# Designing a nanobody against a DUF3006 domain-containing protein

Target, a DUF3006 domain-containing protein from Bacillota: MTYIVDRIEGRLAVCEKEDGSFVDIPLDELPFGVKAGDVLSVKDNVINLDKVATKERKEKMNEIMKDMWE

Starting nanobody, numbered sequentially along the chain: QVQLQESGGGLVQAGGSLRLSCAASGSRGIMDVMGWYRQAPGKEREQVAGIASIGDTIYADSVKGRFTISRDNDTVYLQMNSLKPEDTAVYYCAAVLFRGGGKFGIISYWGQGTQVTVSS

Here is the predicted structure of the unmutated complex.
């Protein structure tokens, strides 16, 4: 199960779930240093930073930023 | 539905400054990429600057060192310093939203444009 951190609001990470719905997760329940744009994997009630998926998402975002043409 | 509203355009003397703003509304999540494009009469539209939700930025070579893009969630700003007559154009706000975190494609949104005129 995958969450994407949309933004940090105070002590909460506002996350998008795979179905497009949003959930607020306290930063205390997340790995240290989680920030907007990070991809989280959720398995067996454990939330981890998915560093590979996070890097891939950042690379795609930068690719689109260079080609913001339709 | 998402709407983009630009503001801050106008007439300014060469060497002067303007700050453009663009607010996105109607989206549950923040825009994944926001940016500014411009089009002068008789020219093709060109990218001026872009900023990702993760903070990374890009600039056209013609504006590096003079323009600064920044954002606060879904409001993007373009600080334009040391303006030249060549910067005269309609400036368009643009935003991109990844569907399903990007798995299902992307959606682009465009503002109506704001005129910037730099007199010599």
């Amino acid at each position: 199960m995958t969450y994407i951190v949309d933004r940090i609001e105070g002590r909460l990470a506002v996350c998008e779930k795979e179905d497009g719905s949003f959930v607020d997760i306290p930063l205390d329940e997340l790995p240290f240093g989680v920030k907007a744009g990070d991809v989280l994997s959720v398995k067996d009630n454990v939330i981890n930073l998915d560093k590979v998926a996070t890097k891939e998402r950042k690379e795609k975002m930068n690719e689109i930023m260079k080609d913001m043409w339709e | 539905q998402v709407q983009l509203q630009e503001s801050g355009g106008g007439l300014v003397q060469a060497g002067g400054s303007l700050r453009l703003s663009c607010a996105a509304s109607g989206s549950r999540g923040i825009m994944d990429v926001m940016g500014w494009y411009r089009q002068a009469p008789g020219k093709e539209r060109e990218q001026v600057a872009g900023i990702a939700s993760i903070g990374d930025t890009i600039y056209a070579d013609s504006v590096k060192g003079r323009f600064t893009i920044s954002r606060d969630n879904d409001t993007v700003y373009l600080q334009m310093n040391s303006l030249k007559p060549e910067d005269t154009a309609v400036y368009y706000c643009a935003a991109v939203l990844f569907r399903g975190g990007g798995k299902f494609g992307i959606i682009s949104y465009w503002g109506q444009g704001t005129q910037v005129t730099v007199s010599s």

All structures and binding changes here come from a computational model of the interface, and none is measured.

## 1. Positions 52 and 96

Swap A to R at position 52 and V to W at position 96, and the predicted result is a weaker binder. Originally, A52 in CDR2 rests against target M61 and M65, and V96 in CDR3 against target I64 and M68. Neither replacement can be placed reliably, so crowding is only a guess. The starting sequence remains the working design.

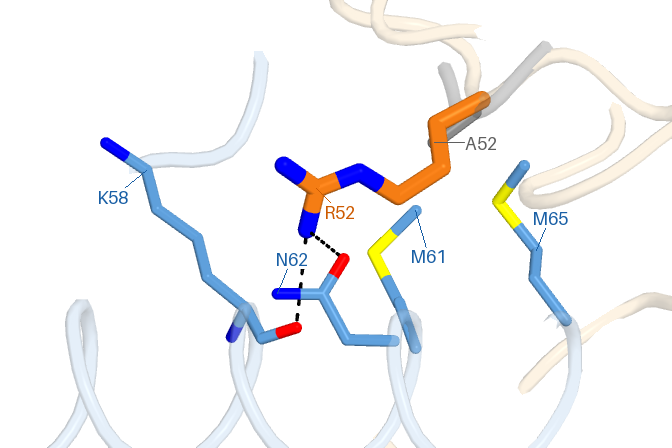
A to R at position 52, with the old side chain gray, the new one orange, and target K58, M61, N62 and M65 blue. Here and below, any dashes link polar atoms that lie close in one sampled model; some don't hold up in repeat predictions, and the text doesn't count them.

## 2. Positions 33 and 100

With V to I at position 33 and G to R at position 100, the binder is predicted to hold about as tightly. In CDR1, I33 adds target I64 to valine's contacts with M61, M65 and M68. In CDR3, R100 reaches target T2, I4 and E16 through E18. However, the pose shifts and binder V96 loses target I64, possibly offsetting the gains. Neither substitution is kept.

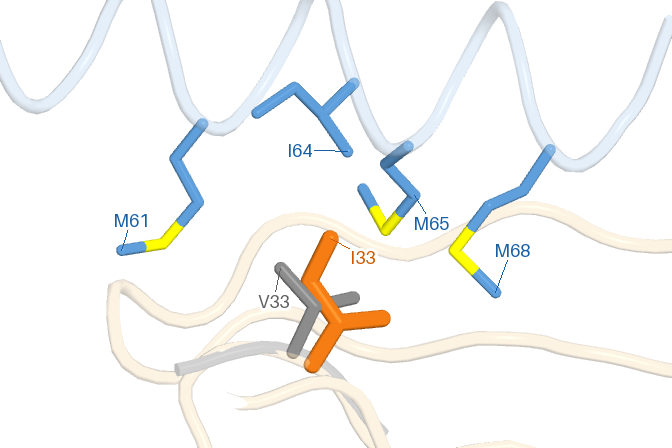
V to I at position 33, with target M61, I64, M65 and M68.

## 3. Positions 52 and 96

Upon changing A to N at position 52 and V to I at position 96, the complex is predicted to form about as readily. N52 trades contact with target M65 for a hydrogen bond to N62, while I96 keeps target M68 but loses I64. Gains and losses may cancel, and the working design stands.

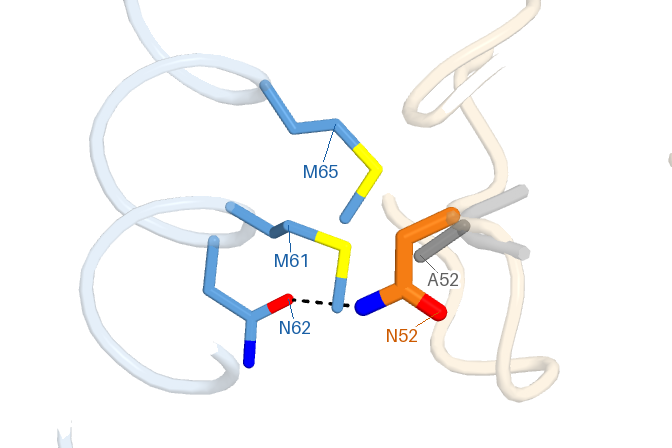
A to N at position 52, with target M61, N62 and M65.

## 4. Position 30

For the variant with I to R at position 30, binding is expected to stay level with the working design. This CDR1 residue hydrogen-bonds to target D6 through its backbone, which arginine can do too. Contact with target R7 disappears at little apparent cost. I30 stays.

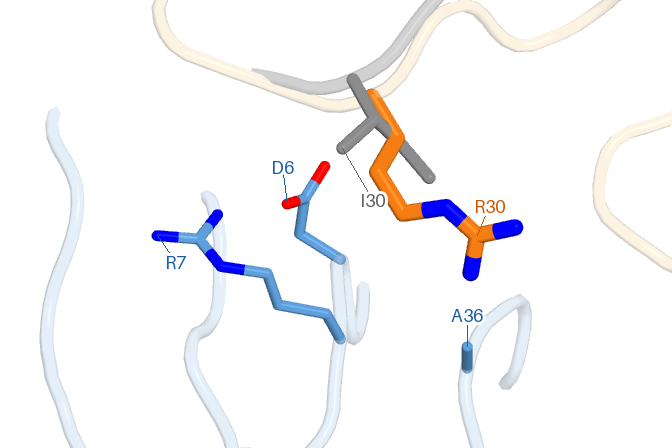
I to R at position 30, with target D6, R7 and A36.

## 5. Positions 56 and 101

Swap D to S at position 56 and G to V at position 101, and modelled binding ends up much like the working design's. In CDR2, serine's hydroxyl preserves the hydrogen bond to target N62. In CDR3, V101 meets target T2, I4 and V39 but gives up glycine's backbone hydrogen bond to target R57. This apparently even trade is not adopted.

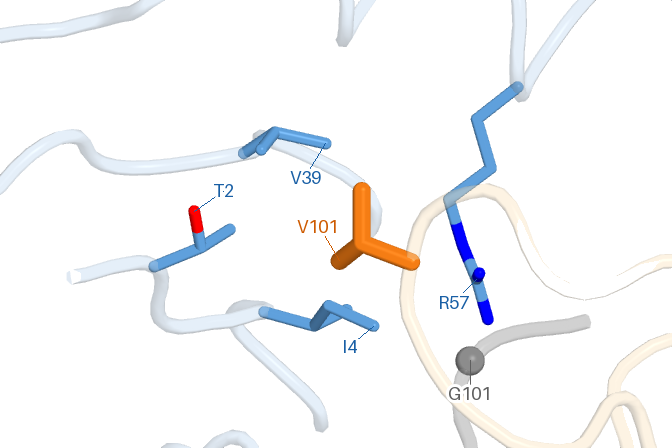
G to V at position 101, with target T2, I4, V39 and R57.

## 6. Positions 33 and 52

With V to I at position 33 and A to N at position 52, the binder is predicted to grip more tightly. The longer I33 gains target I64 and releases M68, still touching M61 and M65. N52 hydrogen-bonds to target N62, this time keeping both M61 and M65.

Each substitution has appeared with a different partner without a gain, so context seems to matter. Together they plausibly match both the hydrophobic face of the target helix and its polar edge. Both enter the working design.

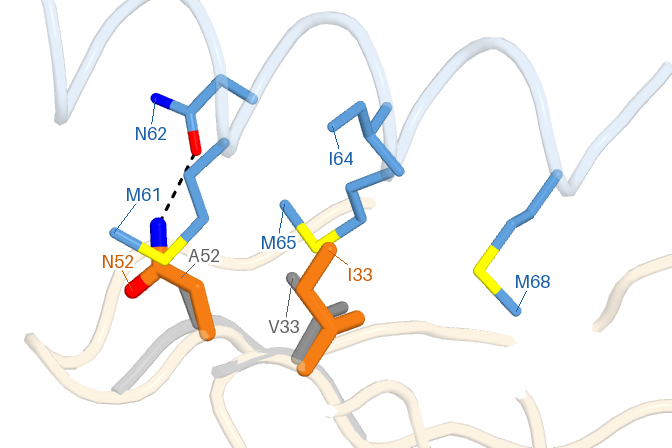
V to I at position 33 and A to N at position 52, with target M61, N62, I64, M65 and M68.

## 7. Positions 98 and 100

Upon changing F to M at position 98 and G to R at position 100, the complex is predicted to form more readily. Flexible M98 keeps target M61 and I64 and adds K60. Where G100 offers only a backbone hydrogen bond to target E16, R100 hydrogen-bonds to target T2 and E16 and lies along I4, K17 and E18. Binder G101 also gains a backbone hydrogen bond with target E18.

CDR3 may now bridge the target's helix and strands more fully, though the credit cannot be divided. Both substitutions are carried forward.

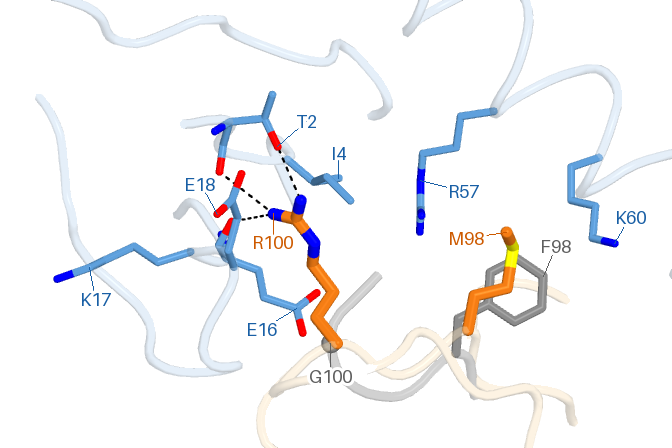
F to M at position 98 and G to R at position 100, with target T2, I4, E16 through E18, R57 and K60.

## 8. Positions 29 and 35

For the variant with G to S at position 29 and G to N at position 35, binding is expected to decrease. Both lie in CDR1. S29 only grazes target D6, E16 and F22, and N35 just reaches target M68 and W69. These contacts explain little, though glycine's small size or backbone freedom may matter. Both glycines stay.

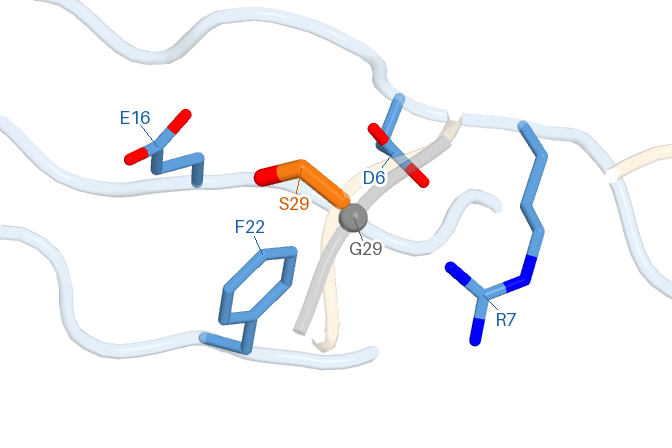
G to S at position 29, with target D6, R7, E16 and F22.

## 9. Positions 52 and 58

Swap N to W at position 52 and I to L at position 58, and the binder comes out weaker in the prediction. W52 covers target M61, N62 and M65 without asparagine's hydrogen bond, while L58 adds target W69. Nearby, binder I54 loses target K58 and M61, and binder D56 loses its bond to target N62. The bulky ring may displace CDR2, and the variant is dropped.

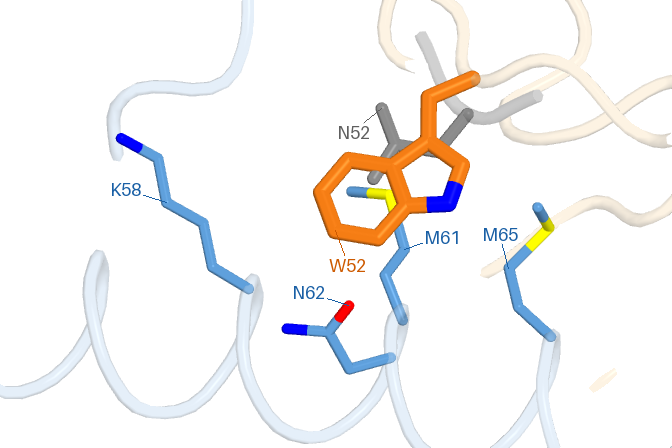
N to W at position 52, with target K58, M61, N62 and M65.

## 10. Positions 54 and 106

With I to P at position 54 and I to M at position 106, the binder is predicted to hold less tightly. I54 sits against target K58 and M61, whereas proline merely brushes target A36, G37 and M61. M106 retains isoleucine's contact with target I64. The lost CDR2 packing is the likelier cause, and both isoleucines remain.

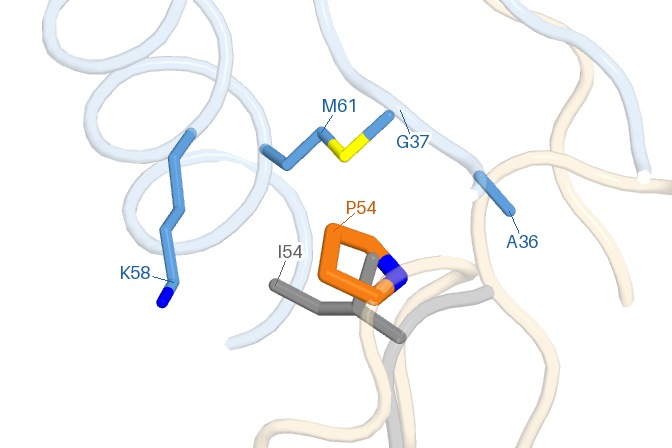
I to P at position 54, with target A36, G37, K58 and M61.

## 11. Positions 33 and 57

Upon changing I to H at position 33 and T to V at position 57, the complex is predicted to form far less readily. H33 keeps target M65 but loses M61 and I64, suggesting that a polar ring suits this hydrophobic patch poorly. Binder position 57 only skims target M65 with either side chain. Neither substitution is kept.

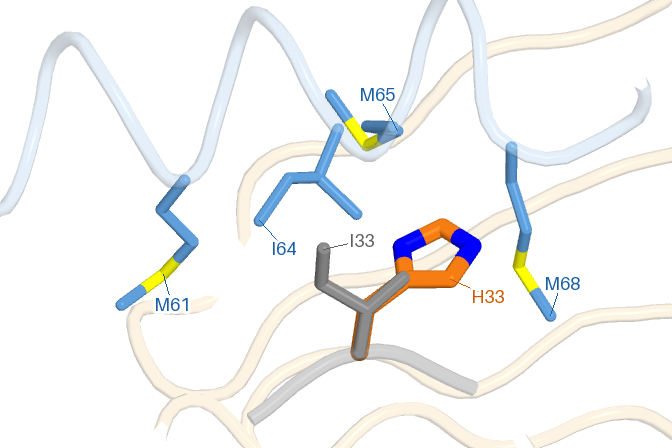
I to H at position 33, with target M61, I64, M65 and M68.

## 12. Positions 28 and 32

For the variant with R to K at position 28 and D to Y at position 32, binding is expected to fall sharply. R28 lies against target F22, but lysine makes only a glancing contact with target R7. Uncharged Y32 forfeits the salt bridge to target R57 and finds no stable partner. Either CDR1 loss could contribute, and the working design is unchanged.

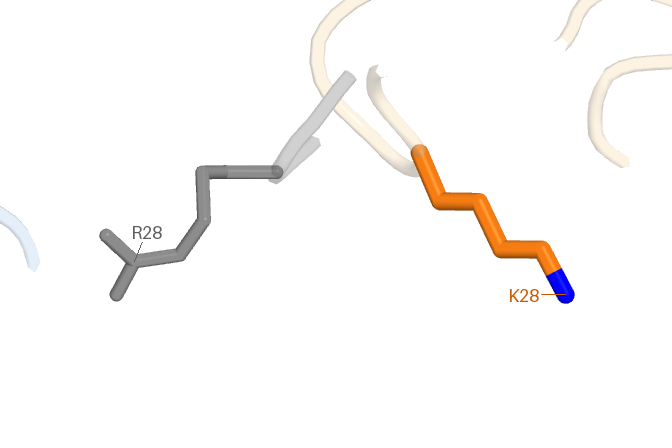
R to K at position 28, with the old binder overlaid on the new pose and no target residue near enough to draw.

## 13. Position 103

Swap K to R at position 103, and computed binding ends up about the same. Neither side chain at this CDR3 site contacts the target consistently here, and the positive charge is conserved, which probably explains the indifference. K103 stays.

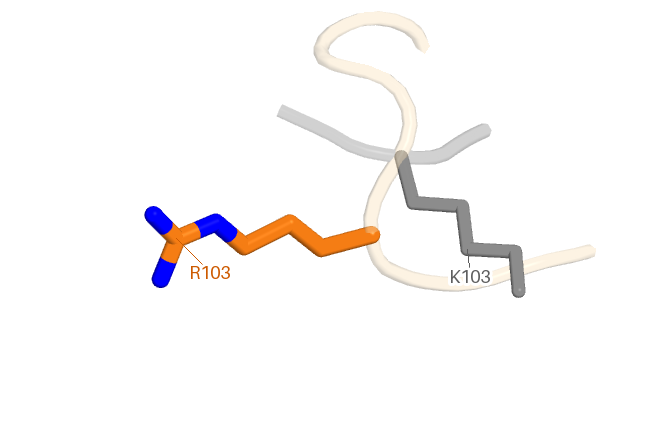
K to R at position 103, with the old binder overlaid on the new pose and no target residue near enough to draw.

## 14. Position 100

With R to F at position 100, the binder is predicted to bind more tightly. The ring lies against target T2, I4, E16, K17 and E18. Arginine's hydrogen bonds to target T2 go, while the F100 backbone bonds to target E16. This strand surface seems to reward a flat, nonpolar partner, since even its charged residues offer aliphatic stems.

Elsewhere, binder G101 loses its bond to target E18, which now makes a salt bridge with binder K103 and touches binder F104. Binder D56 gains a salt bridge to target K58. F100 joins the working design.

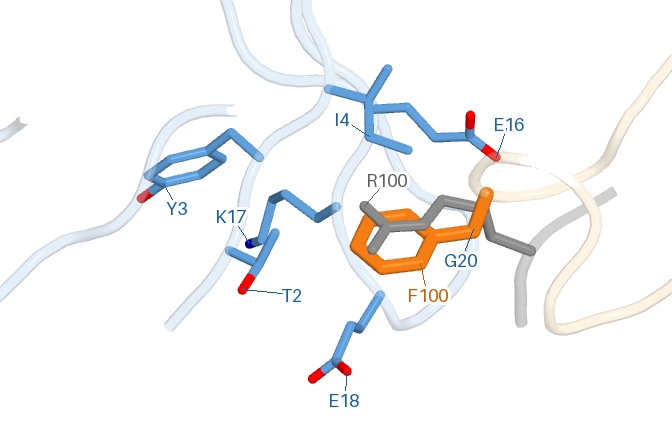
R to F at position 100, with target T2 through I4, E16 through E18, and G20.

## 15. Positions 50 and 104

Upon changing G to W at position 50 and F to K at position 104, the complex is predicted to form less readily. W50 in CDR2 spreads over target M65, M68 and W69, and K104 still touches target E18. Yet the salt bridges from binder D56 and K103 vanish, perhaps outweighing the added packing. The variant is set aside.

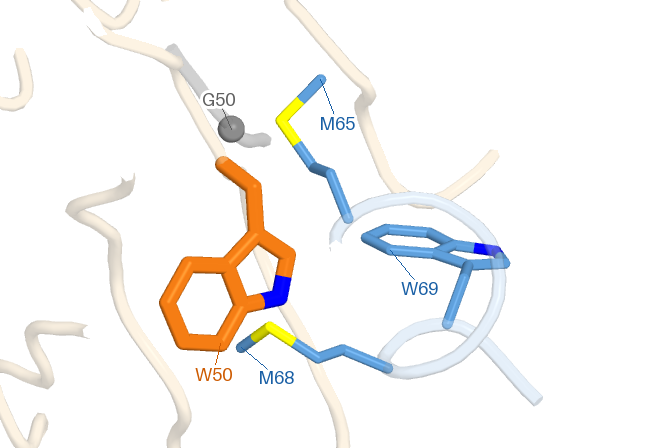
G to W at position 50, with target M65, M68 and W69.

## 16. Positions 33 and 102

For the variant with I to Y at position 33 and G to E at position 102, binding is expected to drop steeply. Y33 touches target M65 and M68 but leaves M61 and I64, and binder N52 and D56 lose their hydrogen bonds to target N62. E102 finds no lasting partner. The ring may be too large here, although the glutamate could also contribute. Neither is adopted.

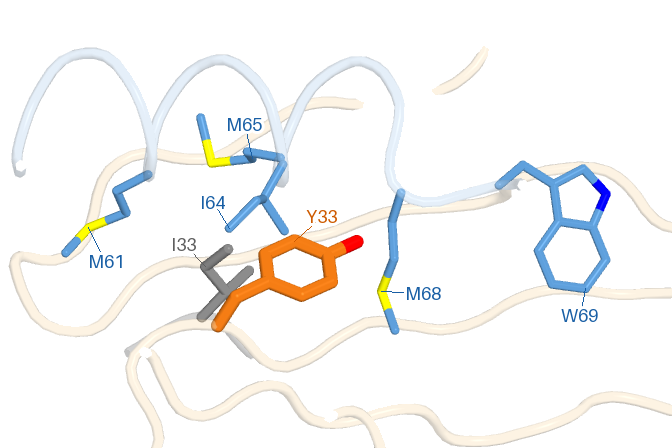
I to Y at position 33, with target M61, I64, M65, M68 and W69.

## 17. Positions 95 and 100

Swap A to L at position 95 and F to R at position 100, and the prediction is a far weaker binder. R100 recovers its hydrogen bonds to target T2, but reverses a favorable substitution. Binder position 95 has no consistent target contact either way, so any cost from leucine is presumably indirect, perhaps through the base of CDR3. A95 and F100 stay.

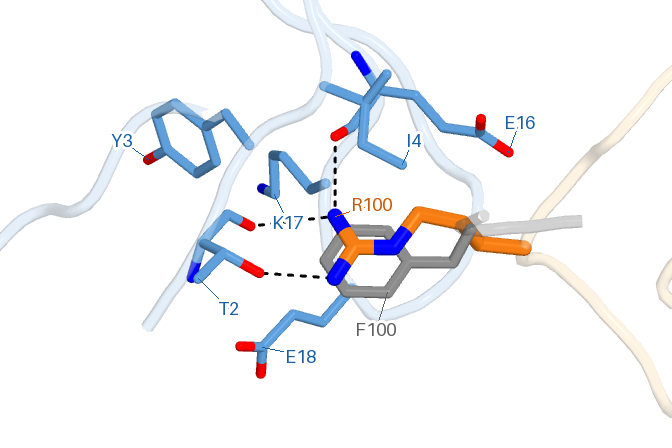
F to R at position 100, with target T2 through I4 and E16 through E18.

## 18. Positions 33 and 100

With I to R at position 33 and F to I at position 100, the binder is predicted to hold much less tightly. R33 hydrogen-bonds to the backbone of target I64 but loses M61, bringing charge into a hydrophobic patch. I100 preserves the strand packing and adds target Y3, though the backbone bond to E16 goes. R33 is the likelier cause, but is not tested alone. Both are discarded.

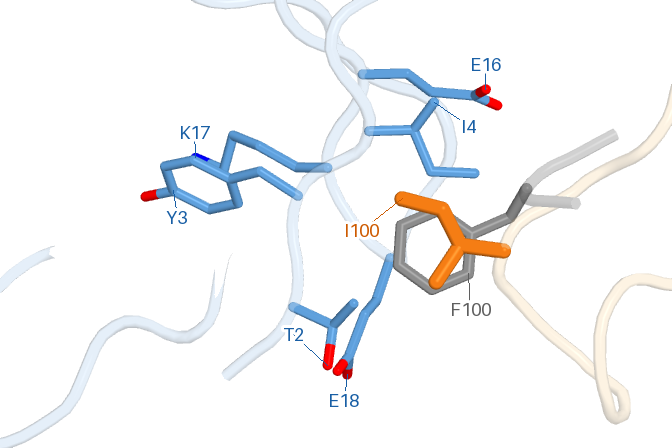
F to I at position 100, with target T2 through I4 and E16 through E18.

## 19. Positions 56 and 104

Upon changing D to W at position 56 and F to K at position 104, the complex is predicted to form about as readily. W56 leans on target N62 in place of aspartate's polar bonds to target K58 and N62. K104 takes over the salt bridge to target E18 from binder K103. Both sites seem tolerant, and the working design stands.

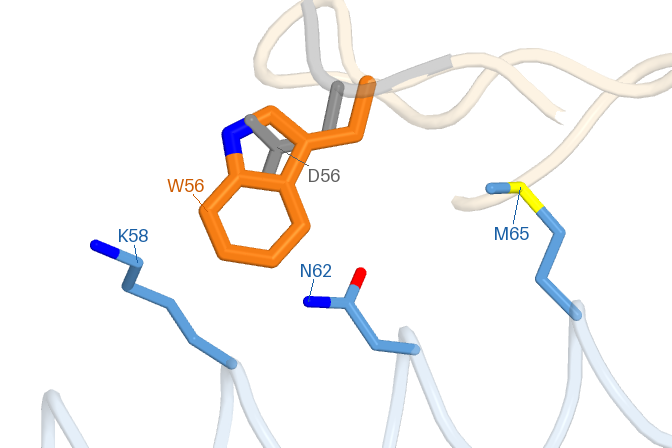
D to W at position 56, with target K58, N62 and M65.

## The resulting design

The best design is variant 14, carrying I33, N52, M98 and F100. It is predicted to bind far better than the starting nanobody, with moderate confidence in the modelled interface.

Final sequence: QVQLQESGGGLVQAGGSLRLSCAASGSRGIMDIMGWYRQAPGKEREQVAGINSIGDTIYADSVKGRFTISRDNDTVYLQMNSLKPEDTAVYYCAAVLMRFGGKFGIISYWGQGTQVTVSS

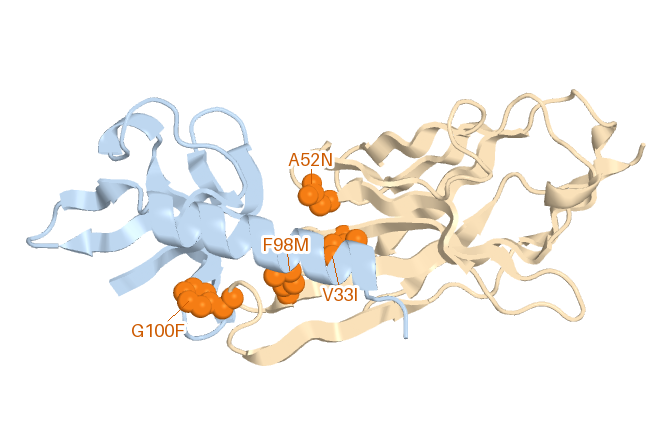
The whole final complex, with the target pale blue, the binder pale orange and the side chains that differ from the start as orange spheres.

## What this target wants from a binder

The predictions favor moderately sized hydrophobic side chains against target M61, I64, M65 and M68. Binder I33 is central, supported by I54, I58, V96, M98 and I106, while framework Y37 and Q47 meet target W69. Beside this patch, they favor a compact hydrogen-bonding partner for target N62, supplied by binder N52 in combination with I33.

On the target's strands, they prefer phenylalanine to arginine at binder position 100, against target T2, I4 and E16 through E18. They also favor keeping binder R28 against target F22 and acidic D32 opposite target R57, although these are tested only together. Binder positions 30, 56 and 103 appear more permissive.

The substitutions to avoid, each judged alongside another, are rings or charge at binder position 33, bulky residues at 50, 52 or 95, proline at 54, and joint replacement of the glycines at 29 and 35. In these predictions, extra contact seldom helps when it disturbs neighboring interactions.